Side-chain edits in a nanobody directed at a bacterial anti-sigma factor antagonist

The starting design was a nanobody (VHH) modelled with all three of its complementarity-determining regions (CDRs) against a bacterial anti-sigma factor antagonist. All structures and effects on binding described here came from computational prediction, not from laboratory measurement.

Target sequence: MQSLRRALGLPSVVGCRSVSLDVQTRQTEAGVTVVVPSGRLDVAGAPALKEAIGDAVKNGPPRLVIDLEGVSFVDSTGLGSVIAALKLVRGSRGDLRLAAPNQQVRVVLELTTLDRVFAYYPTVEDALTDF

Starting nanobody: QVQLVESGGGLVQAGGSLRLSCAASGFTFDVWRMEWYRQAPGKEREGLAYIGWYGHGTRYADSVKGRFTISRDNAKNTVYLQMNSLKPEDTAVYYCNVVLLDDDDNVHGYWGQGTQVTVSA

Co-folded model of the target and the binder:
């Protein structure tokens, strides 16, 4: 959030929604936080996801689902942010599940062997079952 | 150092049972998925079962579902494979496996040395 952007009436960098990734969250009745990124998980989008996960862990039970349905693309930087989220949640004695990855994301998980590290599900409903 | 040590293999007659153990060390055991694989002579290694960490369940290959049961004891850092109603086609070397993330976010796959199971007709 830089002074020049504030002076020109431009959105704050801290509060600015990147064209790369929008992140919304909701909480289920059982206390699971569903994190809903939309756009690209790349170098521009990764900080928004990391912030949302950090807030969810700070402000509630560390039981999280990341809904990937709106995620069109993941590169190595974006994947790194999902890995960091997993480590943070597990460090808080919680768990993180992935839901609705598209074909590109599933292939990336398989090629990196992260499909053995993450629990991922076809739908958010499936990811919430027994969570 | 990550180590996986399988034990409990041996020779058994068809219809019999064996319980395999995999003792794990060198990582935080209870937060990772543990898996069993086998490899018969001249065949590719096949996944048999896995058991998830907290809140996750188990999954089985169709070839062993109903006959094999995976379980874990987090206090002993050990994963088990109970094998019942054994058939000659279950003859193989059995391996446990884990895939971990280290502090630098590198993915590492680890295998035990395996334990031989031989099922005679």
């Amino acid at each position: 959030m830089q002074s020049l952007r504030r002076a020109l009436g431009l959105p704050s960098v801290v509060g600015c929604r990147s064209v790369s990734l929008d992140v919304q969250t909701r909480q289920t009745e059982a206390g699971v936080t569903v994190v809903v990124p939309s756009g690209r998980l790349d170098v521009a989008g990764a900080p928004a996801l990391k912030e949302a996960i950090g807030d969810a862990v700070k402000n509630g039970p560390p039981r999280l689902v990341i809904d990937l349905e709106g995620v069109s693309f993941v590169d190595s930087t974006g994947l790194g942010s999902v890995i960091a989220a997993l480590k943070l949640v597990r460090g808080s004695r919680g768990d993180l599940r992935l839901a609705a990855p598209n074909q590109q994301v599933r292939v990336v998980l398989e090629l990196t062997t992260l499909d053995r590290v993450f629990a991922y599900y076809p739908t958010v409903e499936d990811a919430l079952t027994d969570f | 150092q990550v180590q996986l040590v399988e034990s409990g293999g041996g020779l058994v007659q068809a219809g019999g049972s064996l319980r395999l153990s995999c003792a794990a060390s060198g990582f935080t055991f209870d937060v990772w998925r543990m898996e069993w694989y086998r490899q018969a002579p001249g065949k590719e290694r096949e996944g048999l079962a896995y058991i998830g960490w907290y809140g996750h369940g188990t999954r089985y290959a169709d070839s062993v579902k109903g006959r094999f049961t995976i379980s874990r004891d987090n206090a002993k850092n050990t994963v088990y494979l109970q094998m019942n109603s054994l058939k000659p086609e279950d003859t193989a070397v059995y391996y446990c496996n884990v895939v971990l993330l280290d502090d630098d976010d590198n993915v590492h796959g680890y295998w035990g040395q395996g334990t031989q199971v031989t099922v005679s007709a």

Residues are numbered sequentially along each chain, not by an antibody convention. In CDR1, the backbone of V31 hydrogen-bonded to target R90, while W32 and R33 lay against target V117 and R116, respectively. In CDR2, W53 rested on target R90, D95, F118 and A119 and hydrogen-bonded to the aspartate. In CDR3, N97 hydrogen-bonded to target R116, and V99, L101 and V107 together covered target T113, L114, R116 and V117. Binder D105 touched target I83 and formed a salt bridge with target K87. Each variant was made from, and compared with, the best design so far, termed the incumbent.

(1) V99Y/V107N, both in CDR3, was predicted to be deleterious, and the starting design remained the incumbent. Binder V99 had contacted target R116 and V117, and binder V107 target T113 and L114. The variant could not be placed reliably on the target, so its contacts were unknown. A bulky ring or a polar amide may have suited this partly nonpolar patch poorly, but the two edits were not separated.

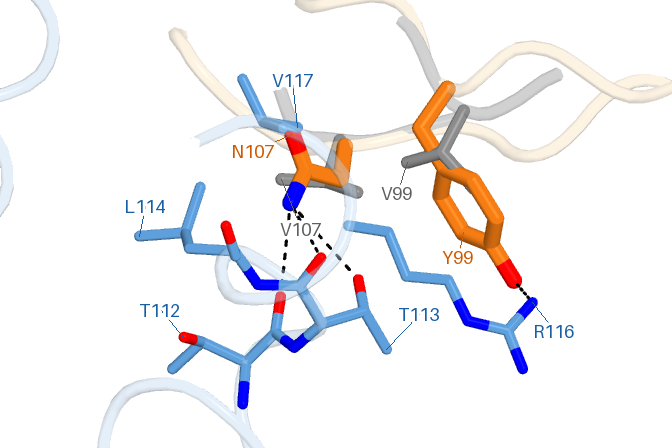
Binder edits V99Y/V107N, with old side chains in gray, new ones in orange, and target T112, T113, L114, R116 and V117 in blue. Here and below, any dashes link polar atoms that lie close in one sampled model; the description keeps to bonds found in a majority of the models.

(2) With G52W/H108Y the modelled interface improved, and both edits were carried forward. In CDR2, a glycine with no persistent contact gave way to a tryptophan lying across target R116, V117, F118 and A119. The nanobody shifted, and its Y54 reached target A119. Position 108, in CDR3, engaged the target neither before nor after. Burial of the broad indole ring was therefore the likelier explanation, although neither edit was made alone.

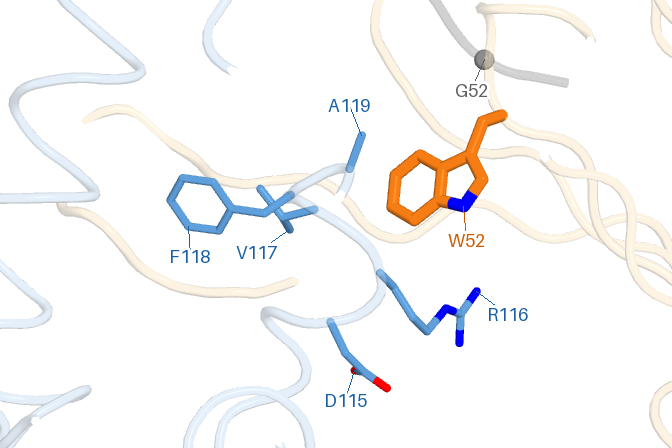
Binder edit G52W beside target D115, R116, V117, F118 and A119.

(3) The CDR2 variant W52E/Y54G was a poorer predicted binder and was discarded. Of the tryptophan's partners, E52 kept only target A119, while G54 lost the tyrosine's contacts with target R97 and A119. In the altered pose, binder W32 met target R90, and binder R33 left the like charge of target R116 and hydrogen-bonded to the backbone of target D115. These gains apparently did not make up for the lost aromatic packing.

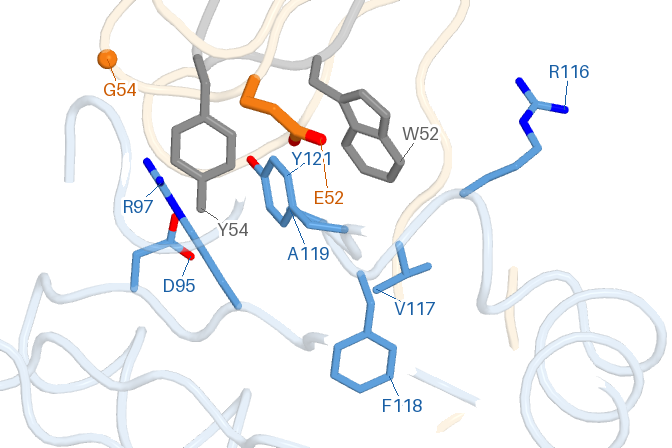
Binder edits W52E/Y54G with target D95, R97, R116, V117, F118 and A119.

(4) V107I was predicted to be neutral and was not adopted. The CDR3 valine had touched target T113 and L114, whereas isoleucine touched only L114. Either branched aliphatic side chain seemed an adequate partner for that leucine.

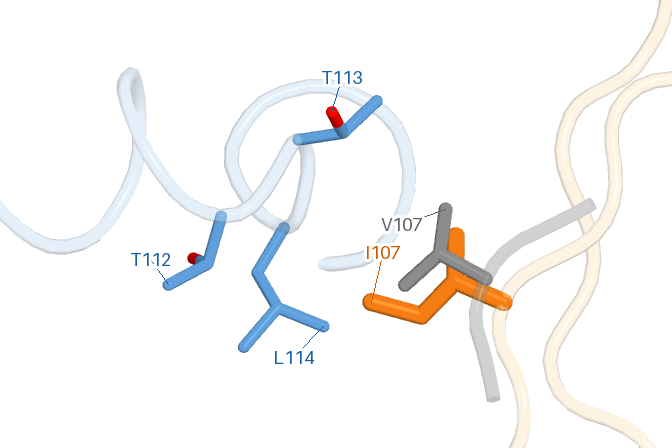
Binder edit V107I near target T112, T113 and L114.

(5) W52E/W53S left the modelled interface about as favorable as before, and the incumbent stood. Binder E52 again contacted only target A119. Binder S53 gave up the tryptophan's packing against target R90 and D95 but still hydrogen-bonded to D95. As the pose changed, binder R33 bonded to the backbone of target F118, and binder Y54 moved from target A119 to G94. This rearrangement may have compensated for the two missing rings, though the contacts did not fully explain such tolerance.

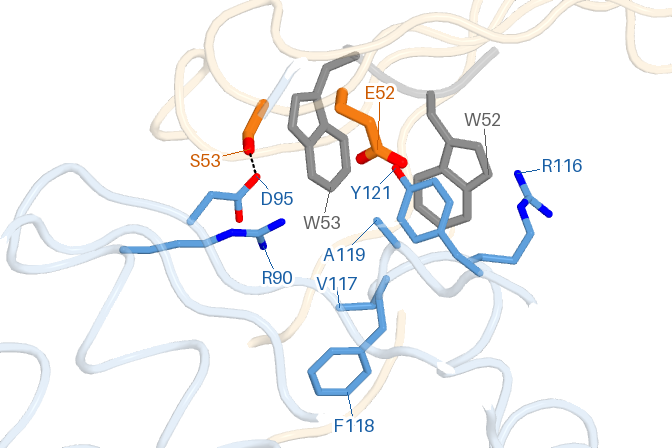
Binder edits W52E/W53S with target R90, D95, R116, V117, F118 and A119.

(6) D103N, in CDR3, made no appreciable difference to predicted binding and was not kept. The aspartate had only grazed target K87, and the asparagine formed a backbone-mediated hydrogen bond with it. Trading a marginal charge interaction for a hydrogen bond plausibly left little net change.

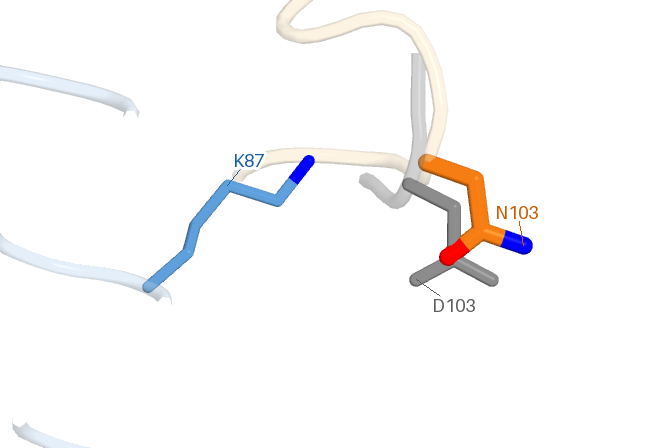
Binder edit D103N next to target K87.

(7) V99T was predicted neither to stabilize nor to destabilize the complex, so valine was retained. Threonine stayed against target R116 but lost target T113, and the hydrogen bond from binder N97 to target R116 also disappeared. Threonine has nearly the shape of valine, which may have been sufficient at this CDR3 site.

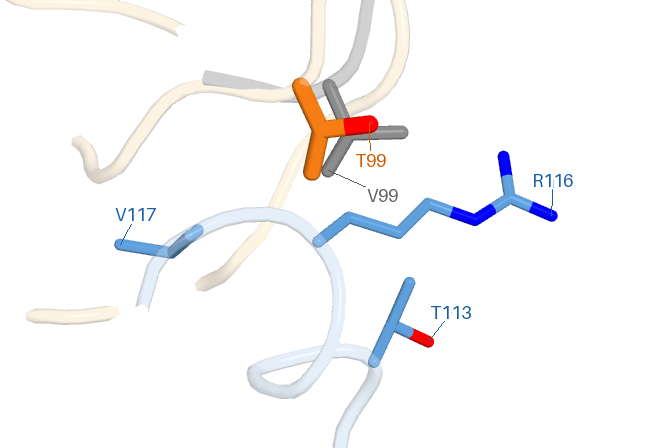
Binder edit V99T with target T113, R116 and V117.

(8) L101Y was predicted to destabilize the complex and was rejected. The CDR3 leucine had contacted target V117, and tyrosine extended this to I83, L86 and K87 on a target helix. Binder V99 also gained target V117. In CDR2, however, W52, W53 and Y54 lost their contacts with target R116, R90 and A119, respectively. The larger ring may have won its local contacts at the expense of the fit of another loop.

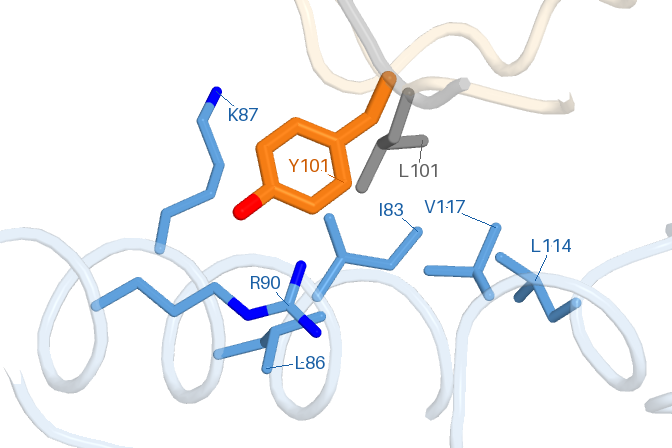
Binder edit L101Y among target I83, L86, K87, R90, L114 and V117.

(9) Y54W/L101V was about as good a predicted binder as the incumbent and did not replace it. In CDR2, W54 kept target A119 but not target R97, and in CDR3, V101 reached target V117 just as leucine had. A smaller aliphatic residue thus appeared able to serve at position 101, although opposing effects of the two edits could not be excluded.

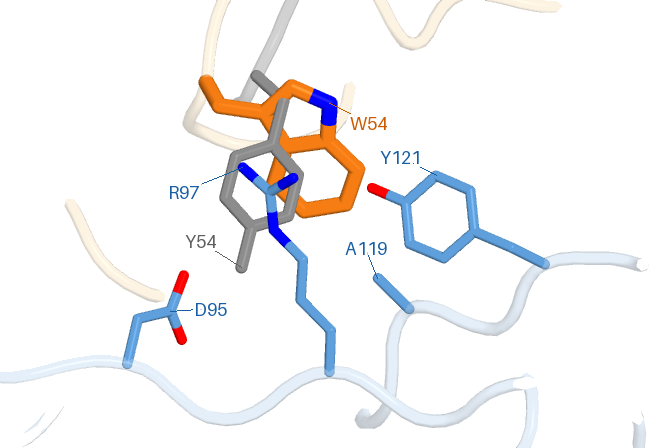
Binder edit Y54W beside target D95, R97, A119 and Y121.

(10) Y54G was predicted to be beneficial, and this variant became the incumbent. Removing the ring abolished its contacts with target R97 and A119, while binder W52 lost target V117 and binder W53 lost target R90. In exchange, binder H56 settled against target Y121 and hydrogen-bonded to it. Glycine may have given CDR2 the room or flexibility for this approach. Variant 3 differed from this design only by W52E, which implicated the glutamate edit in that earlier result.

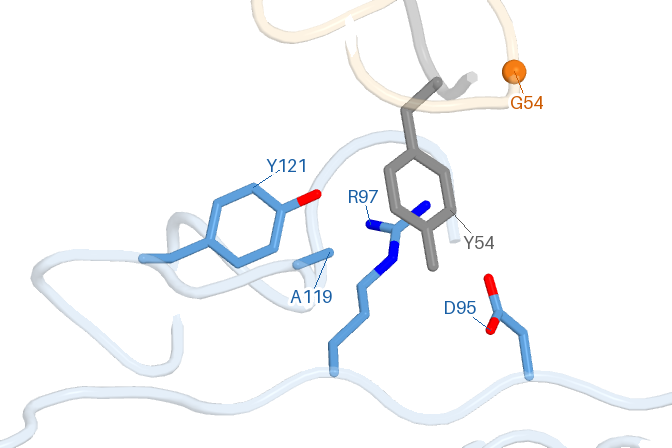
Binder edit Y54G beside target D95, R97, A119 and Y121.

(11) V99T, repeated on the new incumbent, was again predicted to be neutral and was set aside. As before, binder position 99 kept target R116 and lost target T113, and binder N97 no longer hydrogen-bonded to target R116. The agreement between the two backgrounds suggested that neither lost interaction was essential.

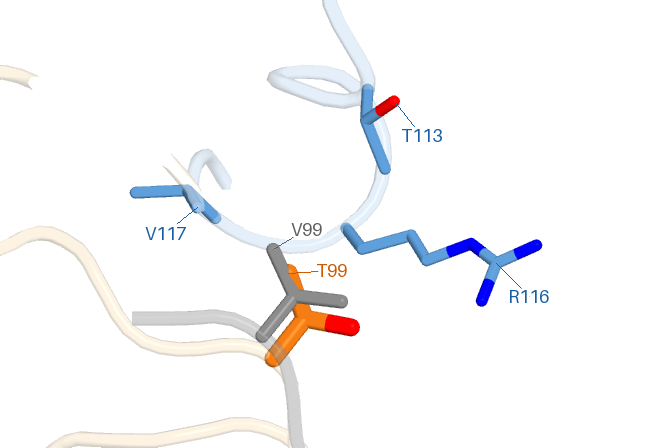
Binder edit V99T near target T113, R116 and V117.

(12) With N97D/V99I the modelled interface deteriorated, and neither CDR3 edit was kept. Binder D97 replaced the hydrogen bond to target R116 with a salt bridge, and I99 retained the valine's contacts with target T113 and R116. These contacts did not account for the decline. The cost of stripping water from a carboxylate and crowding by isoleucine were both possible causes.

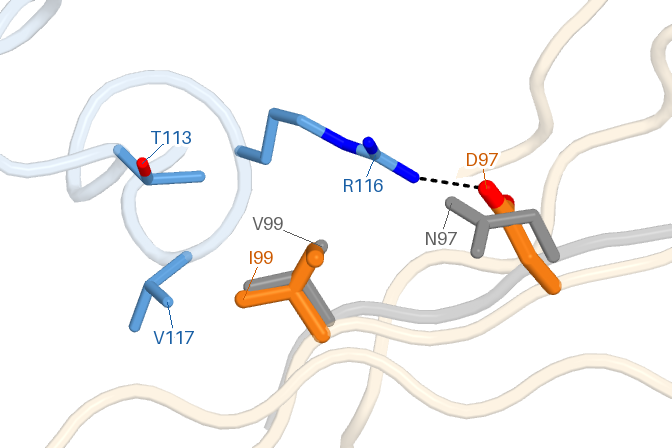
Binder edits N97D/V99I with target T113, R116 and V117.

(13) W52E/W53H was predicted to be strongly deleterious, leaving the incumbent in place. Binder W52 had covered target F118, A119 and Y120, of which glutamate retained only A119. Binder H53 still touched and hydrogen-bonded to target D95 but lost target F118 and A119. Binder H56 also parted from target Y121, and separating the like charges of binder R33 and target R116 evidently did not compensate. Variant 5 had tolerated the loss of both tryptophans, but it carried serine at position 53 and still had Y54. Here CDR2 may have had too little packing surface left.

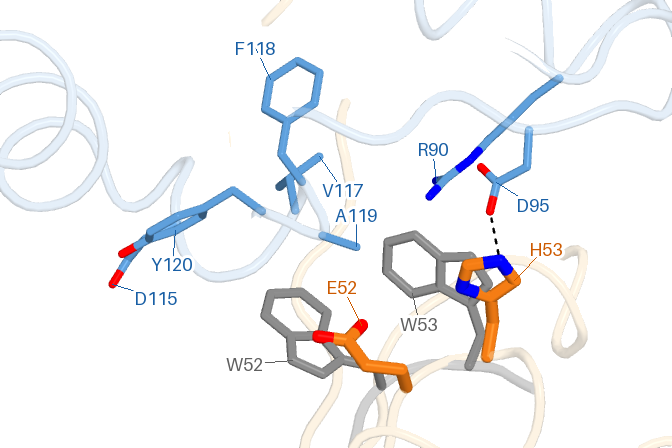
Binder edits W52E/W53H with target R90, D95, F118, A119 and Y120.

(14) N97L gave a poorer predicted binder and was dropped. The CDR3 asparagine had hydrogen-bonded to target R116, which leucine scarcely reached, and binder V99 lost target T113. Because V99T had removed the same two interactions without penalty, their loss was an insufficient explanation. A larger, nonpolar side chain may itself have been ill suited to a site near the charged arginine.

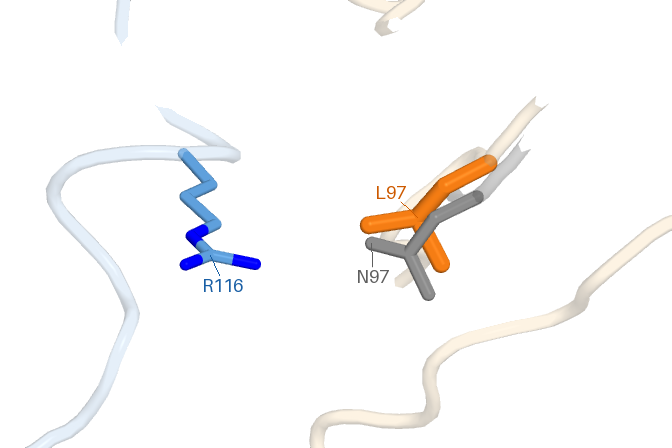
Binder edit N97L next to target R116.

(15) F29Y/D30W, in CDR1, was predicted to stabilize the complex greatly, and both edits passed into the incumbent. Position 29 had no persistent target contact with either ring. D30 had likewise had none, but W30 lay against the helical target residues K87, R90 and G91. The nanobody repositioned, bringing its W32 onto target L86 and R90 and its W52 into a hydrogen bond with the backbone of target D115. Binder V31 and W53 lost packing against target R90 and A119, respectively, and binder H56 lost its hydrogen bond to target Y121. The aliphatic stems of lysine and arginine, beside a glycine, probably offered a good seat for an indole, although a contribution from F29Y could not be ruled out.

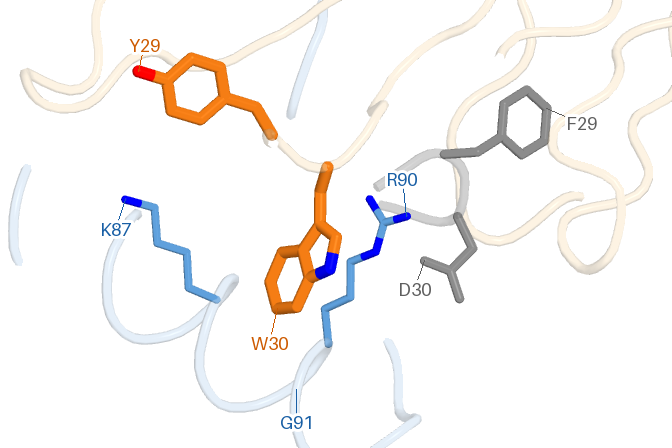
Binder edits F29Y/D30W with target K87, R90 and G91, the old binder superimposed on the new pose.

(16) V31E/G54D was a far poorer predicted binder and was discarded. In CDR1, E31 kept the backbone hydrogen bond to target R90 and added packing against it. In CDR2, G54 had lain at the margin of target D95, and D54 made no lasting contact. Binder N97 gained a hydrogen bond to target R116, but binder W30 lost its hold on target K87, R90 and G91. The glutamate may have competed with that tryptophan for R90, or the new aspartate may have been repelled by target D95.

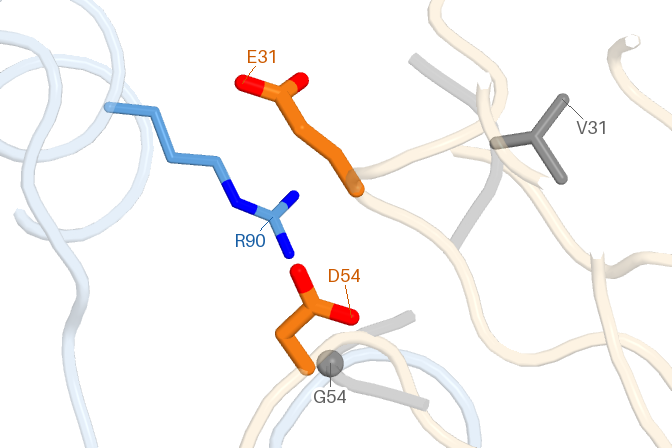
Binder edits V31E/G54D with target R90, the old binder superimposed on the new pose.

The best design overall was variant 15, which carried F29Y/D30W/G52W/Y54G/H108Y relative to the start. It was a far better predicted binder than the starting design, and its interface was modelled with confidence.

Final nanobody: QVQLVESGGGLVQAGGSLRLSCAASGFTYWVWRMEWYRQAPGKEREGLAYIWWGGHGTRYADSVKGRFTISRDNAKNTVYLQMNSLKPEDTAVYYCNVVLLDDDDNVYGYWGQGTQVTVSA

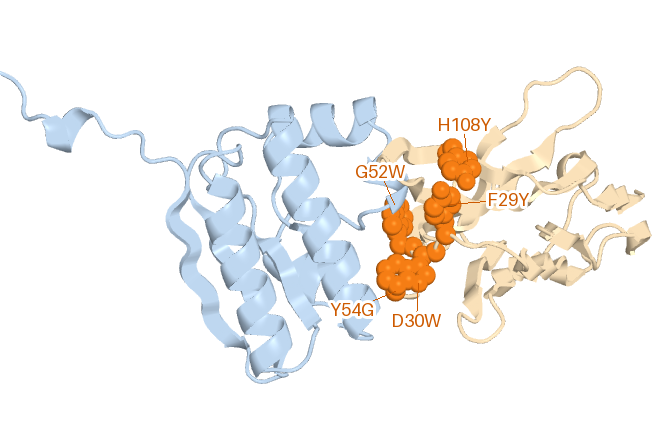
The whole final complex, with the target in pale blue, the binder in pale orange and side chains that differ from the start as orange spheres.

Taken together, the predictions favored large aromatic side chains on two target surfaces. Binder W30 and W32 covered the helix bearing target L86, K87, R90 and G91. Binder W52 lay on target V117, F118 and A119 and hydrogen-bonded to the backbone of target D115 and F118, with binder W53 alongside on target R90, G94 and D95. Both added tryptophans arrived with a second edit, so their roles were partly inferred, whereas the predicted advantage of glycine over tyrosine at binder position 54 was seen in isolation. In CDR3, the predictions favored keeping modest, largely aliphatic residues at positions 99, 101 and 107, over target T113, L114, R116 and V117, and asparagine at position 97. Binder E35 and D105 formed salt bridges with target R116 and K87, respectively, but were never varied.

The predictions disfavored tyrosine at binder position 101, leucine at 97, and glutamate at 52 when position 54 was glycine, as well as the pairs V99Y/V107N, N97D/V99I and V31E/G54D. Although the site was rich in arginine and lysine, no variant that added an acidic residue improved predicted binding. The favored binder instead laid aromatic rings over the target's helix and loop while keeping its CDR3 contact residues compact.